Tuning a minibinder against ribosomal protein uL6

The target is the bacterial large ribosomal subunit protein uL6.

Target sequence: MSRIGRLPIEIPAGVDVKVDGSDITVKGPKGELALTVASPIEVKIEEGQVLVTRPDDERDSRALHGLTRTLINNNIIGVTQGYSKGLEVVGTGYRVAQKGSGLEFALGFSHPVSFDPPAGIAFKVEGPKITVEGIDKQLVGEVAANIRKIRPPEPYKGKGIRYEGEQVRRKAGKAGK

Starting binder sequence: EEFDYDDEYSYYWYAKLQRKVQKYKKGKISKEDLEEFREEYKKATKGNPFWQRVQERIFEQLQ

Predicted starting complex, target first:
């Protein structure tokens, strides 16, 4: 019997968690998120805590149990504190600016590149730095990854869009660094 | 401590599945759109039986 799988998730002040069968709704100051729990995992509310249970210790049950617990916890954090992911545009002549709710990049292509946020995502631009913000942890990560993919950092001079703090592996250049 | 699985790729696709299912439940996408995503999900998670079984469980719950 997994001890960790039985640990309750605390519901912070200002958060309302509702369970309707397999449907879990998490509502807080920053918004509302929902998920559908995959069988055979069950969820209930007990004394201001979320309890996630599994019927056995089989490999799938253990994996689904942990996944479900993680997703509920992520939603609680998301609707209270929110999530963000930082990116940075690197390289001479490369730049980013806010364009309405979206972004516009100069990245060495023959034309500027626009990127609009999906619902639930906001951008902040400060110089070369971009902050992707939202309540859905995985959506924030997905949007950040999609922005980076526009022009990922190249291995010689590191030019492109990188995650803030990302260590870019560099190759020795034929003509230099 | 918590469930340990191998990469962001698995979270990425399962999170997309959850978002599509929620949109479907809210009437924002059609059943046909959801089934199209289901096929995309199956292709993306090919070779990972756990993630194949996860979508089967979810879709059985939807009818």
């Amino acid at each position: 019997m997994s001890r960790i799988g039985r640990l309750p998730i605390e519901i912070p002040a200002g958060v309302d968690v509702k369970v309707d069968g397999s449907d879990i709704t998490v509502k807080g100051p920053k918004g509302e998120l929902a998920l559908t729990v995959a069988s055979p995992i069950e969820v209930k509310i007990e004394e201001g805590q979320v309890l996630v249970t599994r019927p056995d210790d089989e490999r799938d049950s253990r994996a689904l149990h942990g996944l479900t617990r993680t997703l509920i916890n992520n939603n609680i954090i998301g609707v209270t504190q929110g999530y963000s992911k930082g990116l940075e545009v690197v390289g001479t002549g490369y730049r980013v600016a806010q364009k309405g709710s979206g972004l516009e990049f100069a990245l060495g292509f023959s034309h500027p590149v626009s990127f609009d946020p999906p619902a639930g995502i906001a951008f902040k631009v400060e110089g070369p730095k971009i902050t992707v913000e939202g309540i859905d942890k995985q959506l924030v990560g997905e949007v950040a990854a999609n922005i980076r993919k526009i022009r990922p950092p190249e291995p010689y001079k590191g030019k492109g869009i990188r995650y803030e703090g990302e260590q870019v592996r560099r190759k020795a250049g034929k003509a230099g660094k | 401590e918590e469930f340990d699985y191998d990469d962001e790729y698995s979270y990425y696709w399962y999170a997309k599945l959850q978002r599509k299912v929620q949109k479907y439940k809210k009437g924002k996408i059609s059943k046909e759109d959801l089934e199209e995503f289901r096929e995309e999900y199956k292709k993306a998670t090919k070779g990972n039986p756990f993630w194949q079984r996860v979508q089967e469980r979810i879709f059985e719950q939807l009818q």

All structures, and the effects of every sequence change, are inferred from computer predictions rather than measured.

1. Changing binder phenylalanine 3 to methionine and arginine 57 to leucine honestly looks like a step backward in predicted binding. Met3 gives up the contacts with target Ala63, Gly66 and Leu67. Leu57 rests against target Ala38 and Ser39 but cannot reproduce arginine's salt bridge to Asp60 or its hydrogen bond to the Ser39 backbone. Either substitution could be responsible, and the starting design remains the parent sequence.

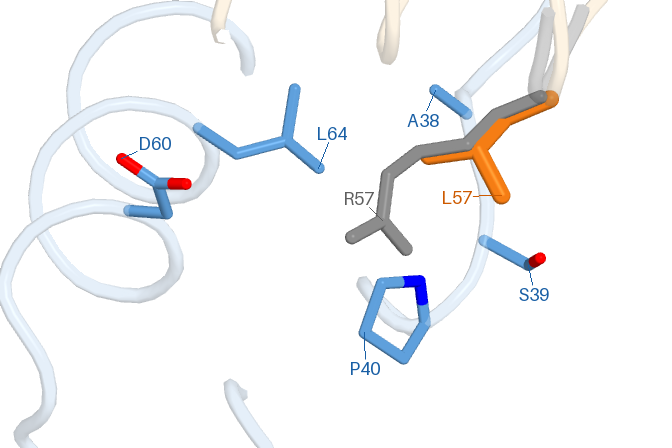
Arginine 57 to leucine, with the old side chain gray, the new one orange, and target residues including Ala38, Ser39, Asp60 and Leu64 blue. These views use one predicted model apiece and draw its polar contacts as dashes; the discussion ignores those that don't recur across predictions.

2. In terms of predicted binding, glutamine 22 to phenylalanine is a step backward from the parent sequence. Gln22 touches target Ala34 and Leu35 and hydrogen-bonds to Thr36, whereas the ring reaches only Ala34. A bulky aromatic group may simply fit this spot poorly.

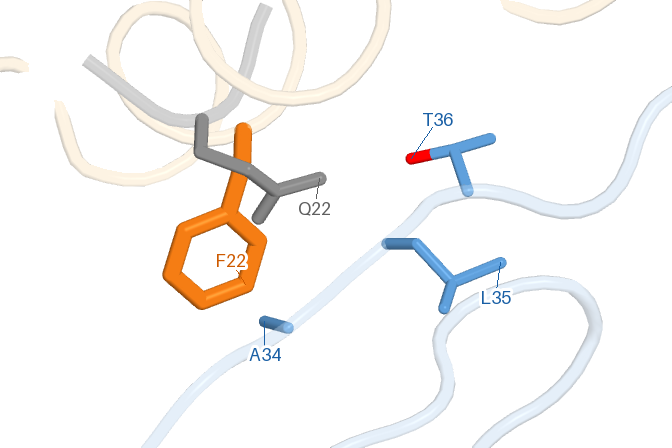
Glutamine 22 to phenylalanine, beside target Ala34, Leu35 and Thr36.

3. With glutamate 2 to glutamine and lysine 16 to arginine, the modelled interaction is essentially undisturbed. Binder position 2 hardly engages the target in either form, and Arg16 preserves the positive charge that pairs with target Glu142. Neither substitution is kept.

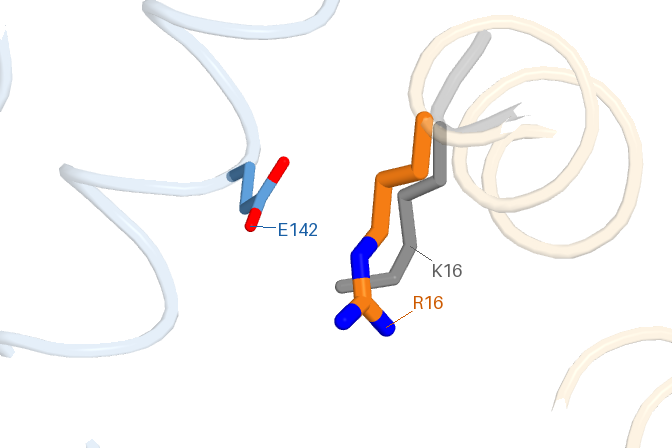
Lysine 16 to arginine, beside target Glu142.

4. Tryptophan 51 to tyrosine leaves the design a stronger predicted binder, and this mutant becomes the parent sequence. The smaller ring only grazes target Leu67, but binder Tyr5 and Tyr11 gain hydrogen bonds to target Thr70 and Asn74, respectively. The benefit may come from letting the binder settle differently.

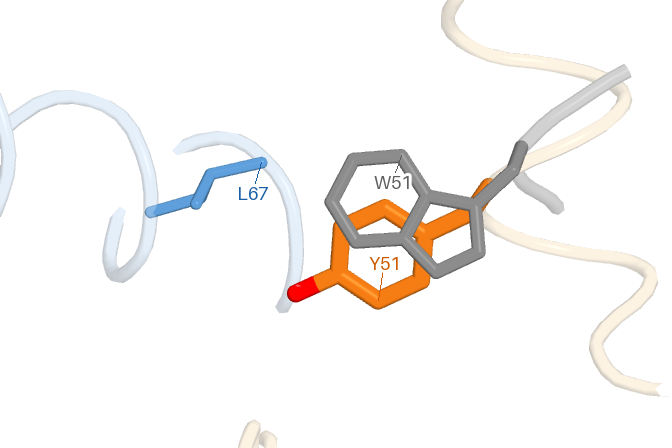
Tryptophan 51 to tyrosine, beside target Leu67.

5. The mutant combining lysine 16 to serine and phenylalanine 50 to leucine looks like a step backward in the prediction. Ser16 trades the salt bridge with target Glu142 for a hydrogen bond to Gln138. Leu50 falls short of target Leu67, and binder Tyr5 loses its bond to target Thr70. Lost charge pairing and reduced nonpolar coverage are both plausible causes.

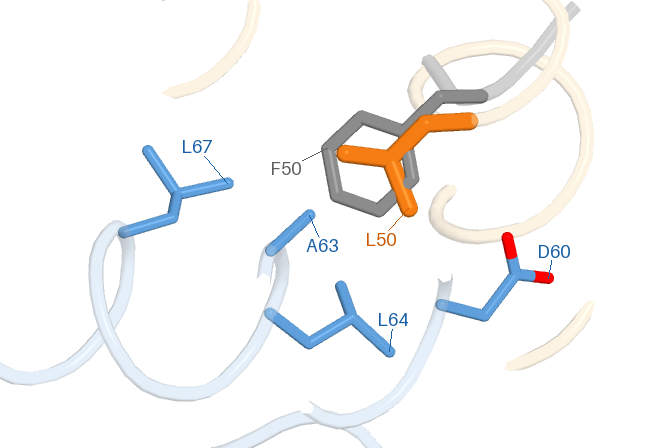
Phenylalanine 50 to leucine, beside target Asp60, Ala63, Leu64 and Leu67.

6. For computed binding, valine 54 to alanine with glutamine 55 to methionine is an improvement over the parent sequence, and both are carried forward. The contacts do not explain it: Ala54 only brushes target Ala38 and Leu64, where valine sat against Leu64, and position 55 has no lasting contact before or after. Alanine favors helices more than valine does, which might help, but neither substitution is tested alone.

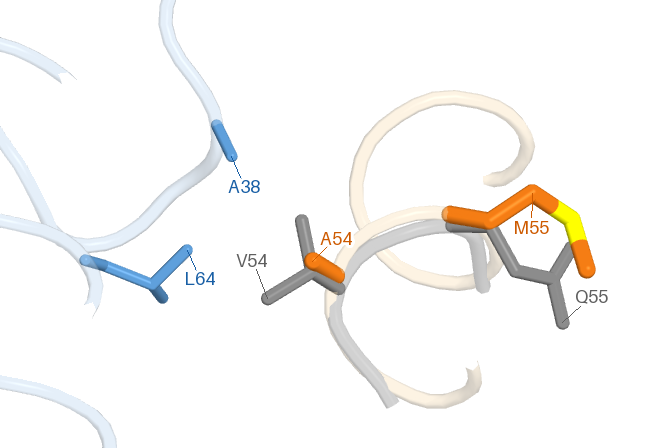
Valine 54 to alanine and glutamine 55 to methionine, with target Ala38 and Leu64.

7. After tyrosine 11 to valine, the predicted interaction is about as strong as before. Val11 still touches target Gln138 but gives up Leu67, Leu71 and the hydrogen bond to Asn74. Those contacts appear dispensable here, though with no gain the parent sequence stays.

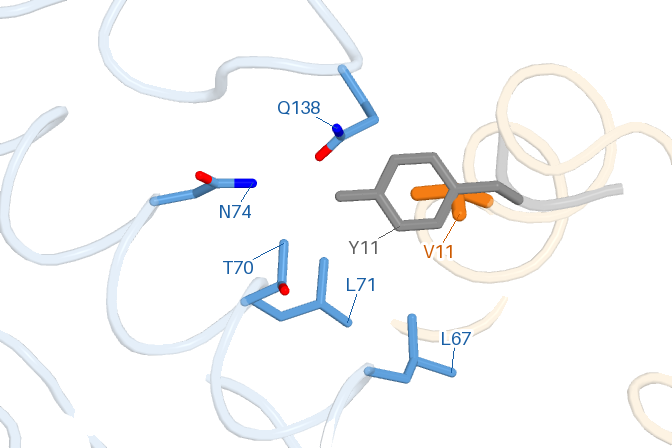
Tyrosine 11 to valine, with target Leu67, Leu71, Asn74 and Gln138.

8. Tyrosine 14 to phenylalanine leaves an equally good binder by prediction, and is not adopted. Both rings lie against target Leu67 and Leu71, suggesting that this nonpolar patch has little use for the hydroxyl group.

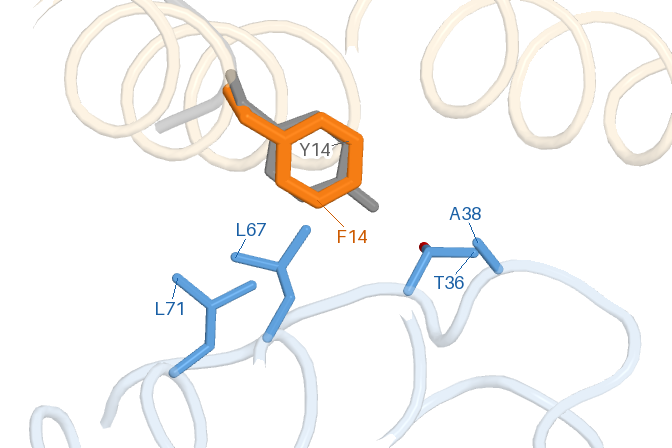
Tyrosine 14 to phenylalanine, with target Thr36, Ala38, Leu67 and Leu71.

9. Honestly, the mutant with arginine 19 to tyrosine and phenylalanine 50 to serine looks like a large step backward in predicted binding. Tyr19 still meets target Leu139 but forfeits the salt bridges to Asp136 and Glu142. Ser50 hydrogen-bonds to target Asp60 while abandoning Ala63, Leu64 and Leu67. A charged anchor and a hydrophobic one disappear together, so their shares of the damage are unknown.

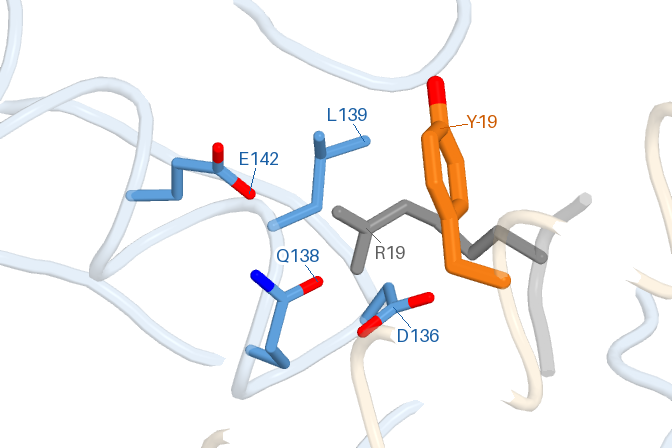
Arginine 19 to tyrosine, beside target Asp136, Gln138, Leu139 and Glu142.

10. In terms of expected binding, tyrosine 5 to phenylalanine with tyrosine 12 to glutamate is neither a gain nor a loss. Binder position 5 now has no stable contact with either ring. Position 12 lets go of target Glu142, and binder Lys16 loses its salt bridge to that residue, so the bridge seems not to be essential. The parent sequence is retained.

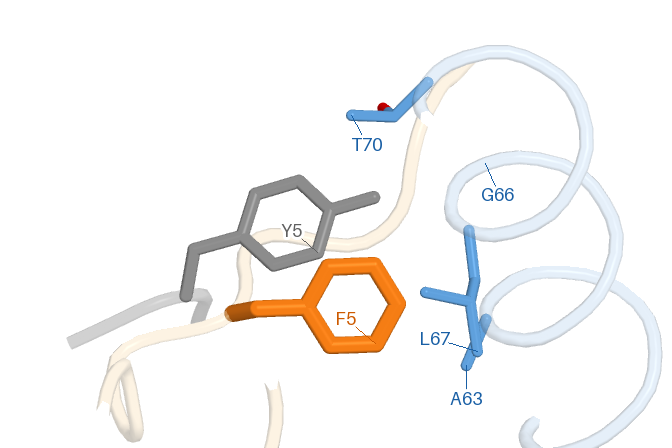
Tyrosine 5 to phenylalanine, with target Ala63, Gly66, Leu67 and Thr70.

11. With glutamine 22 to valine, the modelled interaction holds steady, and the parent sequence stays. Like the phenylalanine of mutant 2, valine touches only target Ala34 and lacks the hydrogen bond to Thr36. Although the parent sequences differ, this points to ring size or shape, more than the missing bond, as the earlier problem.

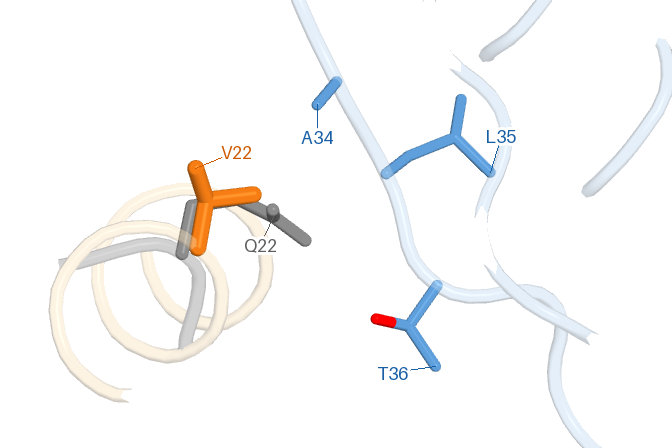
Glutamine 22 to valine, beside target Ala34, Leu35 and Thr36.

12. Tyrosine 14 to methionine and isoleucine 58 to methionine leave a far weaker predicted binder. Met14 keeps target Leu67 but loses Leu71, while Met58 retains target Thr36 and Ala38. Binder Phe50 also slips off target Leu67, and binder Lys16 loses its salt bridge. Flexible methionines may support the interface less well than a ring and a branched side chain, though neither change is isolated.

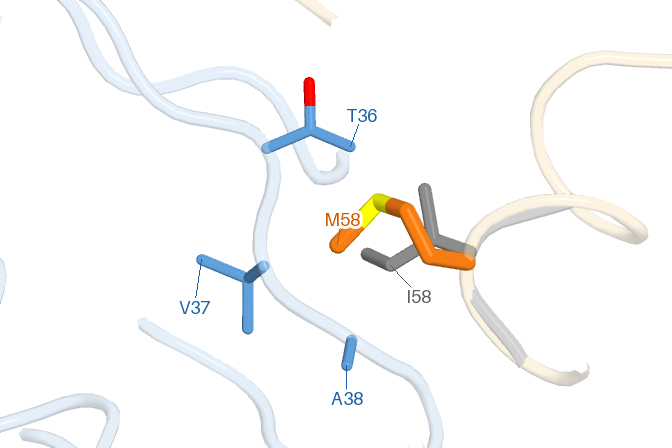
Isoleucine 58 to methionine, beside target Thr36, Val37 and Ala38.

13. The mutant with tyrosine 11 to phenylalanine and lysine 20 to tyrosine looks like an improvement in predicted binding, and becomes the parent sequence. Phe11 gives up target Asn74 and Gln138 and lies across Leu67, Thr70 and Leu71, a surface that plausibly suits a nonpolar ring. Binder Tyr12 and Lys16 gain contacts with target Gln138, and binder Tyr51 settles onto target Leu67. Tyr20 makes no persistent contact, but could contribute indirectly.

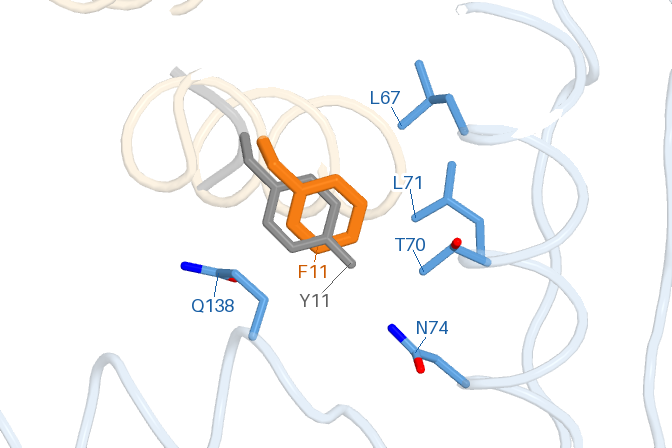
Tyrosine 11 to phenylalanine, with target Leu67, Thr70, Leu71, Asn74 and Gln138.

14. In terms of computed binding, tyrosine 14 to methionine with lysine 16 to arginine is a large step backward from the parent sequence. Met14 again misses target Leu71, and binder Tyr51 and Arg19 lose target Leu67 and Asp136, respectively. Arg16 keeps lysine's contacts and is tolerated in mutant 3, so suspicion falls on Met14.

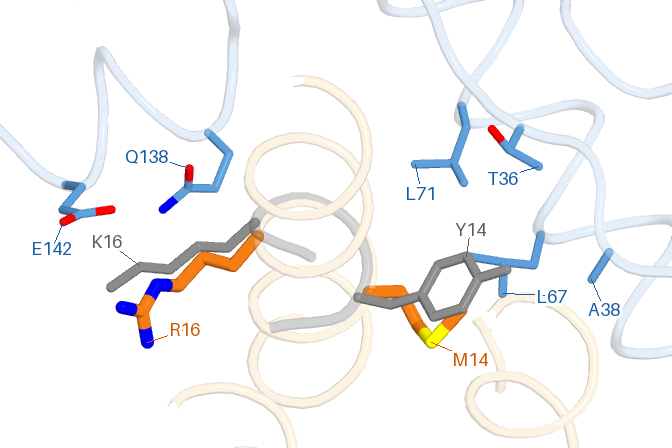
Lysine 16 to arginine and tyrosine 14 to methionine, with target Leu67, Leu71, Gln138 and Glu142.

15. Due to tyrosine 5 to proline and tyrosine 14 to methionine, the predicted interaction is undermined. Position 5 remains disengaged, while binder residues 11 and 14 both lose target Leu71 and binder Phe50 loses target Leu67. Met14 fares poorly with each accompanying substitution, which suggests that the ring matters here.

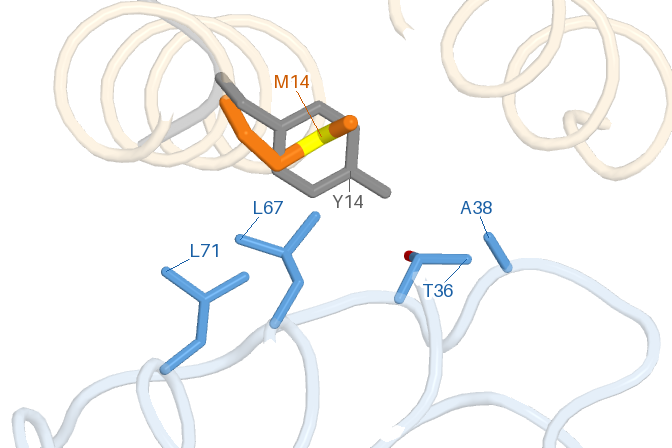
Tyrosine 14 to methionine, with target Thr36, Ala38, Leu67 and Leu71.

16. Phenylalanine 3 to aspartate and tyrosine 12 to alanine leave a binder predicted to be about equally good, and neither is kept. Asp3 loses the contact with target Gly66, and Ala12 only skims target Gln138, without tyrosine's hydrogen bond. Neither ring appears to carry much of the interface.

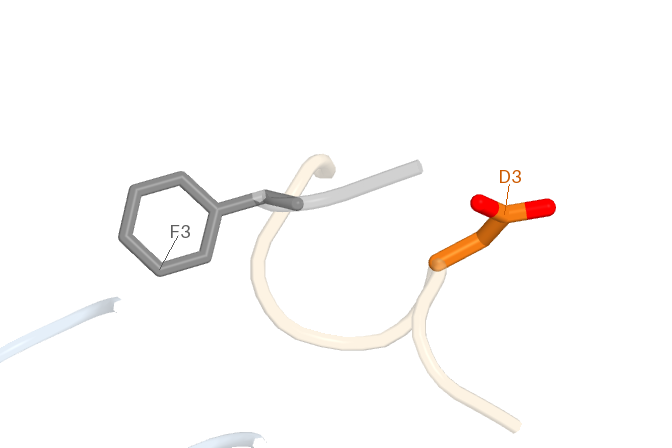
Phenylalanine 3 to aspartate, with the old binder laid onto the new pose and no target residue near enough to draw.

17. Honestly, the phenylalanine 3 to aspartate mutant on its own looks like a wash in predicted binding, so the parent sequence stands. Asp3 leaves target Gly66 and lightly brushes Arg62 and Ala63. Binder Asp4 gains a salt bridge to target Arg59 but also approaches the like-charged target Asp60, effects that may cancel. This tolerance hints that losing Arg57 is the costlier change in mutant 1, although Phe3 has broader contacts in the starting design.

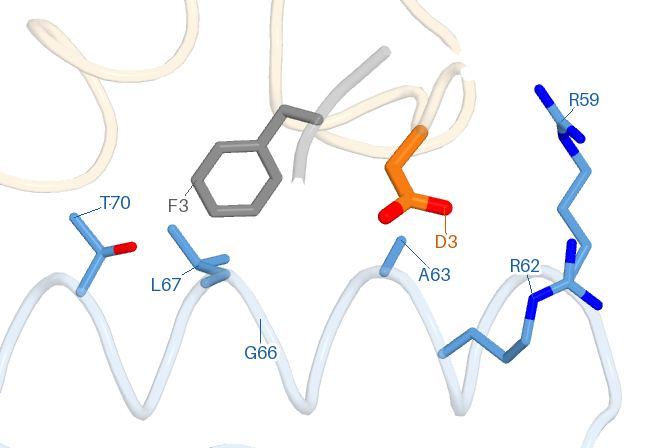
Phenylalanine 3 to aspartate, with target residues including Arg59, Arg62, Ala63 and Gly66.

The best design overall is mutant 13, predicted to bind far better than the start. It carries tyrosine 11 to phenylalanine, lysine 20 to tyrosine, tryptophan 51 to tyrosine, valine 54 to alanine and glutamine 55 to methionine.

Final binder sequence: EEFDYDDEYSFYWYAKLQRYVQKYKKGKISKEDLEEFREEYKKATKGNPFYQRAMERIFEQLQ

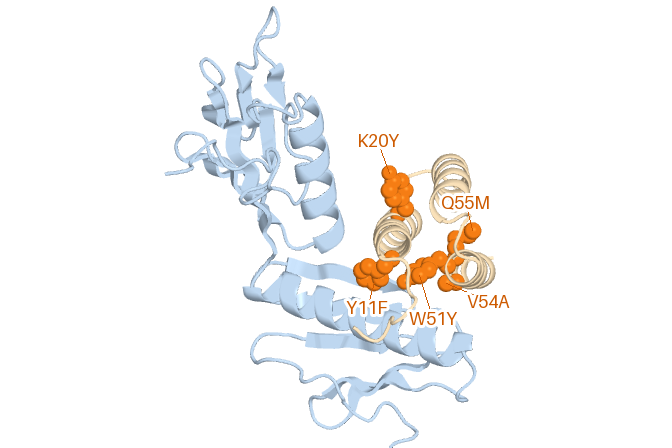
The whole final complex, with the target pale blue, the binder pale orange, and side chains that differ from the start as orange spheres.

The predictions favor a cluster of aromatic rings over the target helix bearing Leu64, Leu67 and Leu71. On the binder, that means tyrosine or phenylalanine at 14, phenylalanine at 50, and tyrosine rather than tryptophan at 51, the only gain traced to a single substitution. Phe11 with Tyr20, and Ala54 with Met55, are favored as pairs.

Around this cluster, the favored designs meet acidic residues with positive charge: binder Arg19 faces target Asp136 and Glu142, and binder Arg53 and Arg57 face target Asp60. Lysine or arginine serves at binder position 16. Binder Gln18, Ile58 and Gln61 hold the target stretch from Leu35 to Ser39 through backbone hydrogen bonds and close packing, though their individual worth is untested. Binder positions 3 and 12 look tolerant, and 22 accepts glutamine or valine.

The predictions argue against phenylalanine at binder position 22 and, on the evidence of paired substitutions, methionine at 14. More tentatively, they disfavor shrinking Phe50 or removing the charge of Arg19 or Arg57.